Biochemist: The target is a MarR family DNA-binding transcriptional regulator from Actinokineospora. The site is a mostly helical surface where glycine and alanine lie among aromatic and charged residues, so a binder has to cover shallow ground while accommodating the charges around it.

The target sequence is: MRPIGYWAKELDRRLEAEFERRLGGAGVTRRQWQVLNVLPAPADEVDREMAPFLSSAAELLDGLVDRGWARRGEVVELTGAGFAAREAIGAEVAGLRAKAADGIGDADYLVAVRTLERMVANLE

The starting design, a 90-residue minibinder, is: MSSFFSPEMRARAAEIIAKGLPKTREEQEQALRAEGASEEEVEGGLIAFEVLSKAEATGKPPLVDPPPEISDEAFVFAYRLVLLIRKASQ

Structure prediction before any mutation:
């Protein structure tokens, strides 16, 4: 019987692999998608939200601007193309989540999520 | 309040559902204008219909290039409207 840490690491690895399979050919990374969901926001708020993954989001934000998905102003905002990209990527992520949750009832899924969230909070 | 459930409104909703997803540019323009889209929003909506249709046919994500003649606000409105029309047609 494998411990929960094994399954947490394996699940995250598999979620990343599935994201790459669906969206890697379009040049979309998981980090880009995470930032698109934070926008619109001040750049320092994006840094705070991405801190678990990146020391700074600045290069990632510049990449989104270069791609035409974001623009810098008083806050970083989505462009029209960025909004469409977020919607398109969101649909792929919904499919990924549906695949991962196949055969799992909503109640069991919620218990799993809340349990993992609680464990993370206990170790902070 | 009762005017929101008039026989005419119910008949128009049933008519839209019966017609299905608009396929031609003329049908798409009609559907967008019926929902109150401006001319700029109609142009954005036609782009959105095409991108989503091509993505469906190819299995690839419907990513768009920025449309230079359409404001971001108008394109966002048009894109949301196209998604709504597609959902209502299912």

Structural biologist: All the structures and binding effects here are predictions, and none is a measurement. The binder meets the site with its fourth helix and a loop that precedes it. Each variant is compared with the baseline, the best design so far.

Biochemist: Take the binder's Asp72 to Phe. The aspartate forms a salt bridge with target Arg71, rests against Thr79 and Gly80, and hydrogen-bonds to the Gly80 backbone. How does this variant stack up against the baseline?

Structural biologist: Far behind it in predicted binding, with no reliable bound arrangement. Phenylalanine can make neither the salt bridge nor the hydrogen bond, which probably explains the loss.

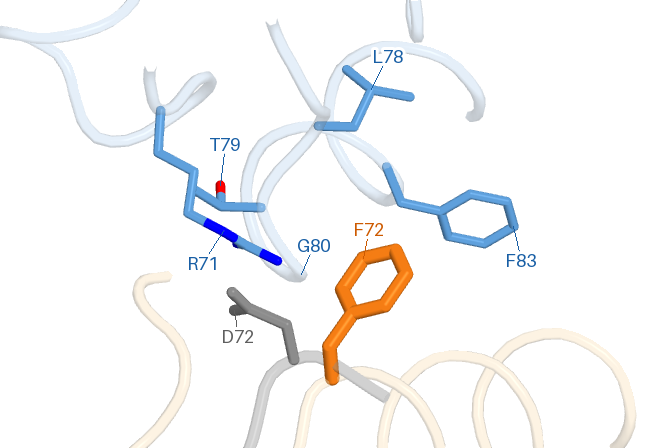
Asp72 to Phe, overlaid on the baseline near target Arg71, Thr79 and Gly80, with the old side chain gray, the new one orange and target residues blue. Dashes in these pictures mark polar contacts in a single prediction; some don't hold up in repeat predictions, and the text doesn't count them.

Biochemist: Leu63 to Asp, Val76 to Ile and Arg80 to Ala come together. The leucine lies against target Trp69 and Ala85, and the other two touch Phe83. Do these swaps reduce binding?

Structural biologist: Yes, the prediction drops sharply, and the binder has no clear placement. A carboxylate on a nonpolar patch could be costly, as could trimming the arginine, but the effects can't be separated.

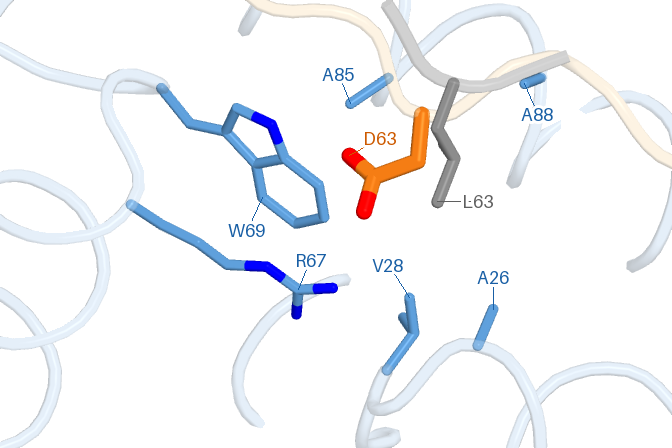
Leu63 to Asp, overlaid on the baseline near target Trp69 and Ala85.

Biochemist: Pro61 to Phe with Phe75 to Tyr, where the proline touches target Leu23 and the phenylalanine covers Gly80: good idea or bad idea for binding?

Structural biologist: Bad idea, by the prediction. Binding falls steeply and the complex is uncertain. One swap puts a bulky ring in the loop and the other adds a hydroxyl at the interface, and either might disturb the fit.

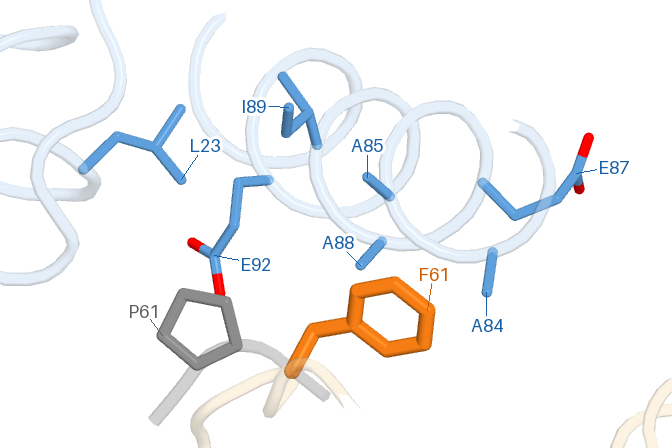
Pro61 to Phe, overlaid on the baseline near target Leu23 and Ala88.

Biochemist: Would Asp65 to Ser with Val76 to Phe be preferred over the baseline? Asp65 has no lasting target contact, while Val76 leans on target Phe83.

Structural biologist: No, the baseline is expected to bind far better, and the variant finds no dependable position. I suspect crowding against Phe83, though the serine may contribute.

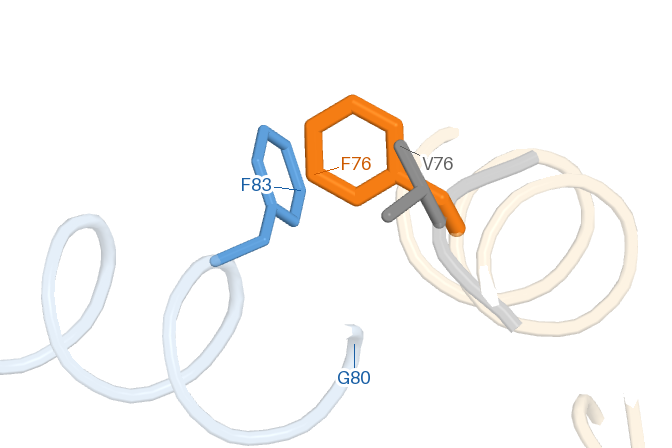
Val76 to Phe, overlaid on the baseline near target Gly80 and Phe83.

Biochemist: Would Val76 to Pro alone, at that same contact with target Phe83, change binding?

Structural biologist: Yes, it is modelled as much weaker, with no trustworthy interface. Proline lacks the backbone NH that a helix uses for hydrogen bonding, so it may distort the very helix that faces the target.

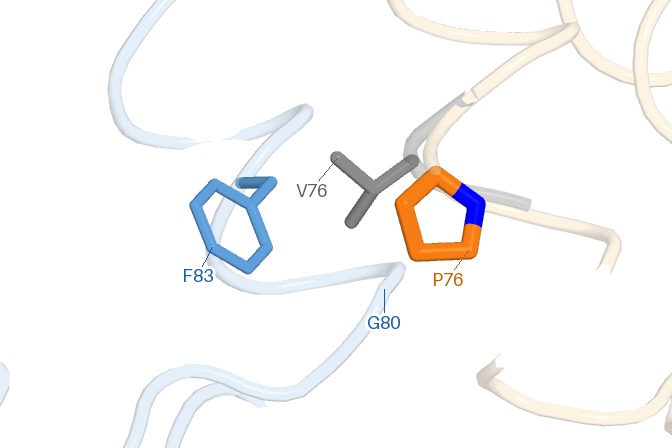
Val76 to Pro beside target Gly80 and Phe83.

Biochemist: Phe4 to Ser changes a loop residue with no steady target contact, and Leu83 to Glu changes one that rests against target Glu87. How does the pair compare with the baseline?

Structural biologist: It falls far behind in the calculation, and its docking is unresolved. Repulsion between the binder's new glutamate and Glu87 is plausible, but losing Phe4 could also affect the binder's own fold.

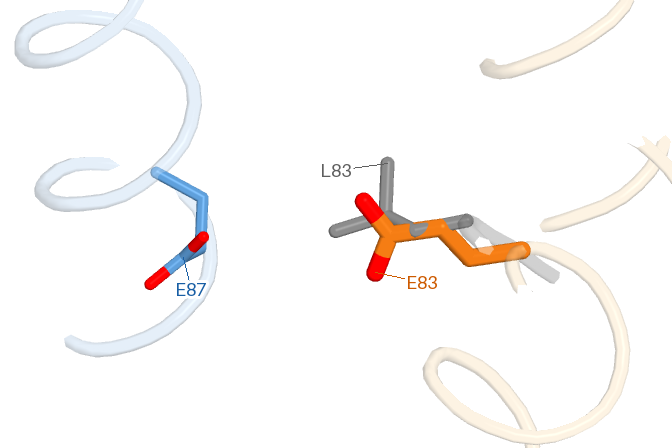
Leu83 to Glu beside target Glu87.

Biochemist: Does Val76 to Tyr, again in place of the valine against target Phe83, reduce binding?

Structural biologist: Yes, predicted binding is much lower, and no convincing complex emerges. An aromatic partner for Phe83 sounds attractive, but the space probably suits a compact side chain. That would fit the phenylalanine variant too.

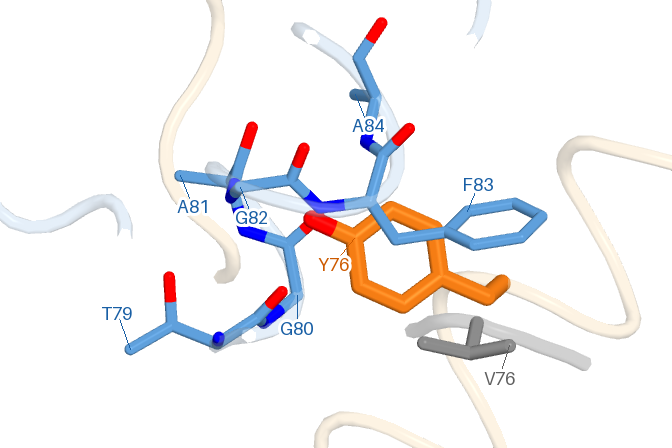
Val76 to Tyr, overlaid on the baseline near target Gly80, Phe83 and Ala84.

Biochemist: What about Phe75 to Tyr by itself, on the ring that covers target Gly80? Good idea or bad?

Structural biologist: Bad, as computed: binding drops heavily and the placement is unreliable. Glycine has no side chain, so a ring can lie close to the backbone there, perhaps leaving a hydroxyl without room or a partner. This swap could account for the earlier paired result, so that result says little about Phe61.

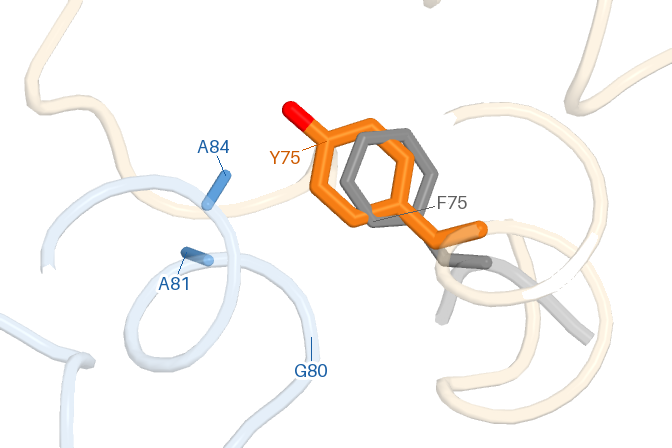
Phe75 to Tyr, overlaid on the baseline near target Gly80, Ala81 and Ala84.

Biochemist: Now Pro62 to Phe with Tyr79 to Phe. The proline touches target Ala88, and the tyrosine spans Phe83, Ala84 and Glu87. Would this variant be preferred?

Structural biologist: No, the predictions strongly favor the baseline and leave the variant's position in doubt. The loop gains bulk while the helix loses a hydroxyl, and I can't tell which matters.

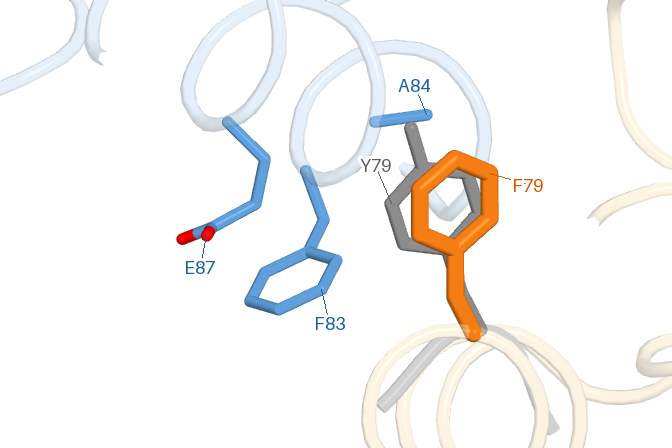
Tyr79 to Phe, overlaid on the baseline near target Phe83, Ala84 and Glu87.

Biochemist: Would Asp65 to Asn with Asp72 to Thr bind any differently? Asp65 makes no regular contact, while Asp72 engages target Arg71, Thr79 and Gly80.

Structural biologist: Yes, far more weakly in the model, with no settled binding mode. Threonine can hydrogen-bond but has no charge to pair with Arg71. That is my likelier explanation, although two aspartates go at once.

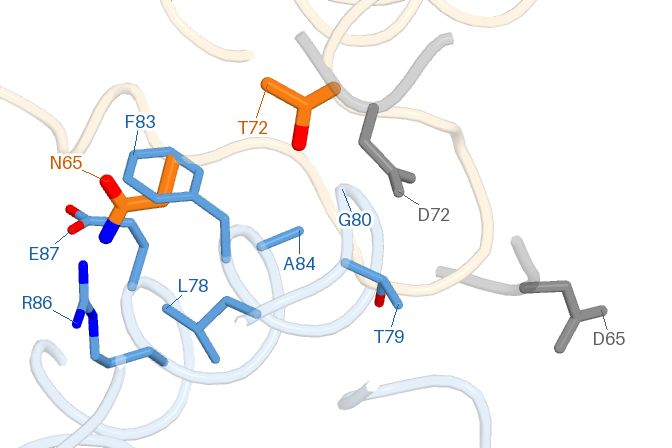
Asp72 to Thr and Asp65 to Asn, overlaid on the baseline near target Thr79, Gly80 and Phe83.

Biochemist: Where does Phe75 to Glu stand, replacing the ring over target Gly80?

Structural biologist: Far behind the baseline in expected binding, without a credible complex. Glutamate gives up the flat nonpolar face and would have to shed water to lie there. Taken with the tyrosine result, this suggests the spot disfavors polar groups.

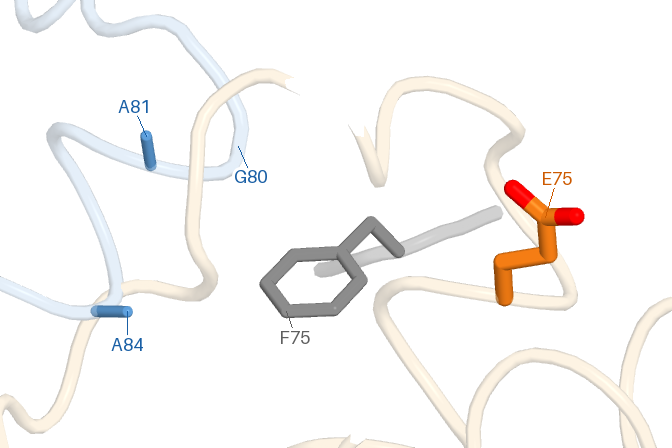
Phe75 to Glu, overlaid on the baseline near target Gly80, Ala81 and Ala84.

Biochemist: Asp72 to Asn alters the partner of target Arg71 and Gly80, and Arg80 to Ile alters a contact with Phe83. Do they reduce binding?

Structural biologist: Yes, the computed loss is large and the interface is undefined. Asparagine keeps roughly the shape of aspartate, which hints that the charge matters, but the isoleucine prevents a clean test.

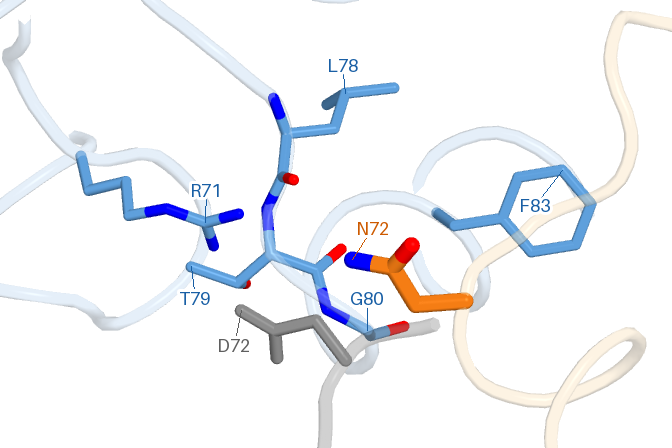
Asp72 to Asn, overlaid on the baseline near target Arg71, Thr79 and Gly80.

Biochemist: And Asp72 to Leu alone, at that contact with target Arg71, Thr79 and Gly80? Good idea or bad?

Structural biologist: Bad on the predictions, with far weaker binding and no firm placement. Leucine branches like aspartate and is smaller than phenylalanine, so ring bulk is unlikely to be the whole problem. Every replacement here removes the carboxylate.

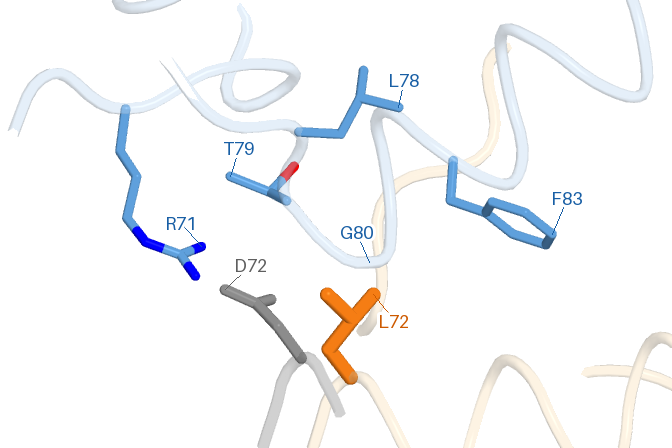
Asp72 to Leu, overlaid on the baseline near target Arg71, Thr79 and Gly80.

Biochemist: Leu63 to Val shortens the side chain lying against target Trp69 and Ala85. Would it be preferred over the baseline?

Structural biologist: No, the baseline is predicted to bind much better, and the variant's orientation is uncertain. Being nonpolar is apparently not enough. Valine branches next to the backbone and may lack the reach to touch both partners.

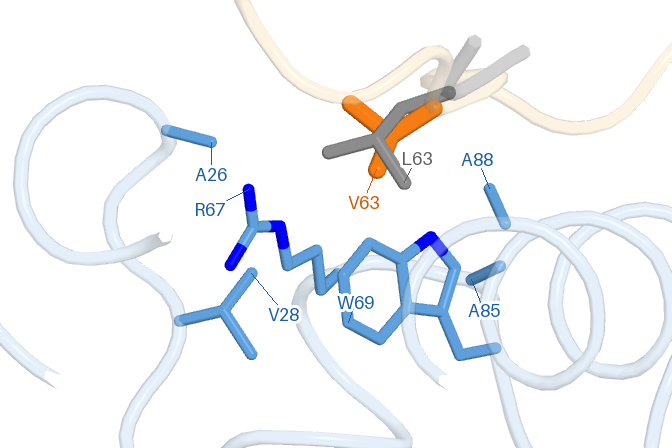
Leu63 to Val beside target Trp69 and Ala85.

Biochemist: Consider Pro61 to Tyr, Phe75 to Met and Arg80 to Phe. The original residues touch target Leu23, Gly80 and Phe83, respectively. Would binding differ?

Structural biologist: Yes, it is expected to be far weaker, and the binder can't be placed with confidence. Methionine lacks the flat ring that covers Gly80, and two large rings appear elsewhere. Any of the three could be responsible.

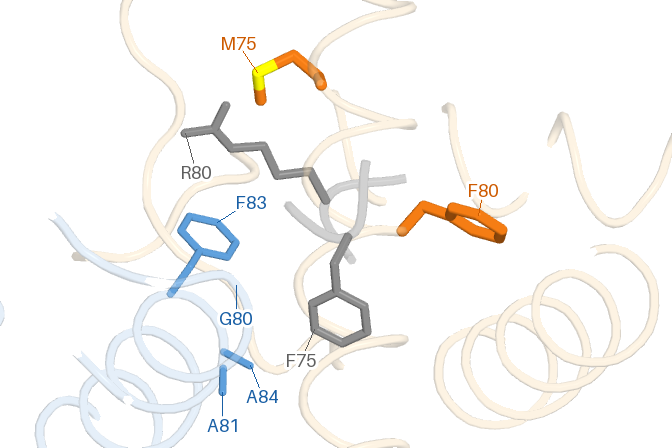
Phe75 to Met and Arg80 to Phe, overlaid on the baseline near target Gly80 and Phe83.

Biochemist: Glu15 to Lys reverses a charge in the binder's first helix, where the glutamate has no steady target contact. How does it stack up?

Structural biologist: Ahead in predicted binding, so it becomes the baseline. The lysine has no steady contact either, and the interface doesn't explain the gain. An effect on the binder's fold or overall charge is only a guess.

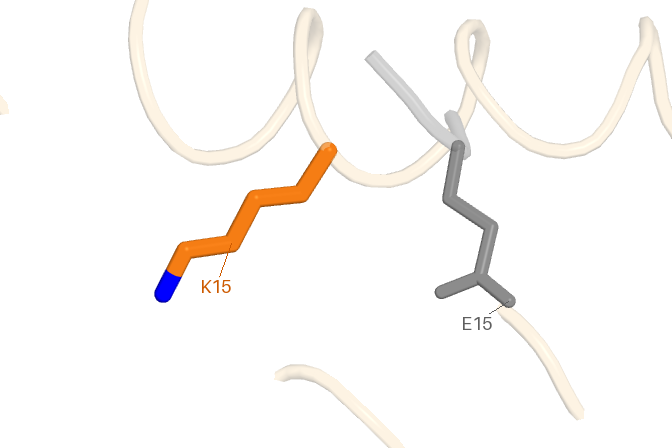
Glu15 to Lys with the two binders superimposed and no target residue close enough to draw.

Biochemist: On top of Lys15 come Ile17 to Val, Pro61 to Val and Pro62 to Ala. Ile17 has no regular target contact, while the prolines touch target Leu23 and Ala88, respectively. Do these swaps reduce binding?

Structural biologist: No, they increase it in the model, and all three carry forward. Val61 touches target Leu23, Ala88 and Glu92, Ala62 only grazes Ala88, and Val17 still makes no steady contact. Relative to the Lys15 design, binder Asp65 gains a salt bridge with target Arg67, Pro66 picks up Ala81, and Leu83 picks up Glu87. Binder Val64 lets go of target Ala81 and Ala84, and Pro67 leaves Gly68. Removing two rigid prolines may let the loop settle differently, but no swap can be credited alone.

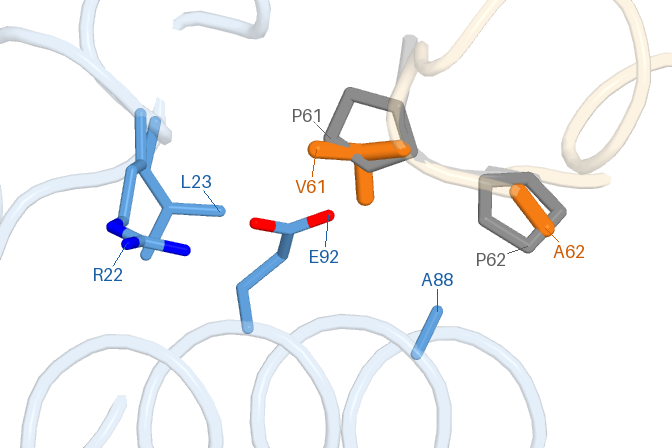
Pro61 to Val and Pro62 to Ala beside target Leu23, Ala88 and Glu92.

Biochemist: Next are Glu35 to Met and Asp65 to Trp. Glu35, in the second helix, has no lasting target contact, and Asp65 now holds that salt bridge with target Arg67. Good idea or bad?

Structural biologist: Good idea, as predicted affinity rises, and both swaps are kept. Trp65 hydrogen-bonds to the backbone of target Arg67 and lies against Trp69 and Ala81, while Met35 makes no steady contact. The broad indole may more than repay the lost salt bridge, though the methionine could play a part. Binder Arg80 also comes close to target Arg86, a potentially repulsive pairing.

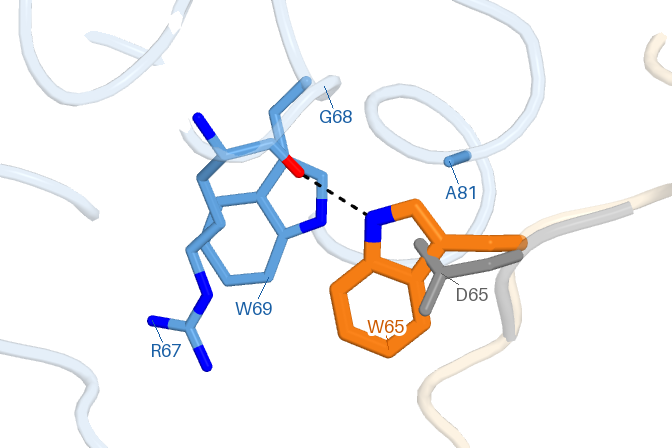
Asp65 to Trp beside target Arg67, Trp69 and Ala81.

Biochemist: Which design is best overall?

Structural biologist: That last one, which combines Lys15, Val17, Met35, Val61, Ala62 and Trp65. It is predicted to bind far better than the start, and its interface is modelled with confidence.

Its sequence is: MSSFFSPEMRARAAKIVAKGLPKTREEQEQALRAMGASEEEVEGGLIAFEVLSKAEATGKVALVWPPPEISDEAFVFAYRLVLLIRKASQ

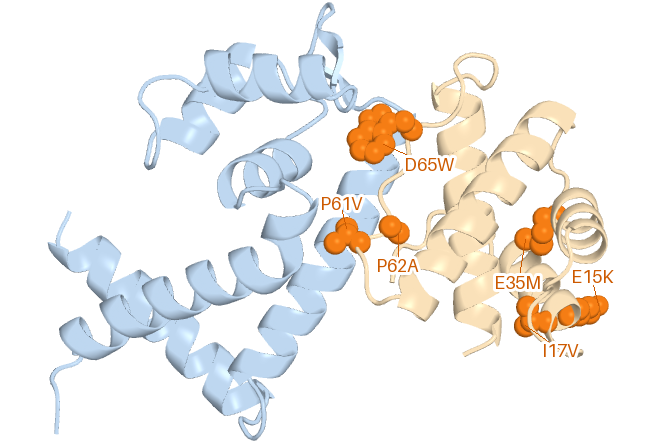
The whole final complex, with the target pale blue, the binder pale orange and side chains that differ from the start as orange spheres.

Biochemist: So what does this target want from a binder?

Structural biologist: On the binder's helix, the predictions favor keeping a carboxylate at position 72 for target Arg71 and the Gly80 backbone, a plain phenyl ring at 75 over Gly80, and a compact valine at 76 against Phe83. Binder Tyr79, Arg80 and Leu83 extend the contact across target Phe83, Ala84 and Glu87, but they change only in combinations, so their individual needs are less certain.

In the loop, the predictions favor leucine's reach at 63 against target Trp69 and Ala85. The best design also has valine at 61 against Leu23, Ala26 and Ala88, a small residue at 62, tryptophan at 65 beside Trp69, and Pro66 on Ala81. The swaps at 61, 62 and 65 are supported only in groups, and Lys15's predicted benefit is unexplained. The clearest things to avoid are a nonpolar residue at 72, polar groups at 75, proline or a large ring at 76, and a shorter side chain at 63.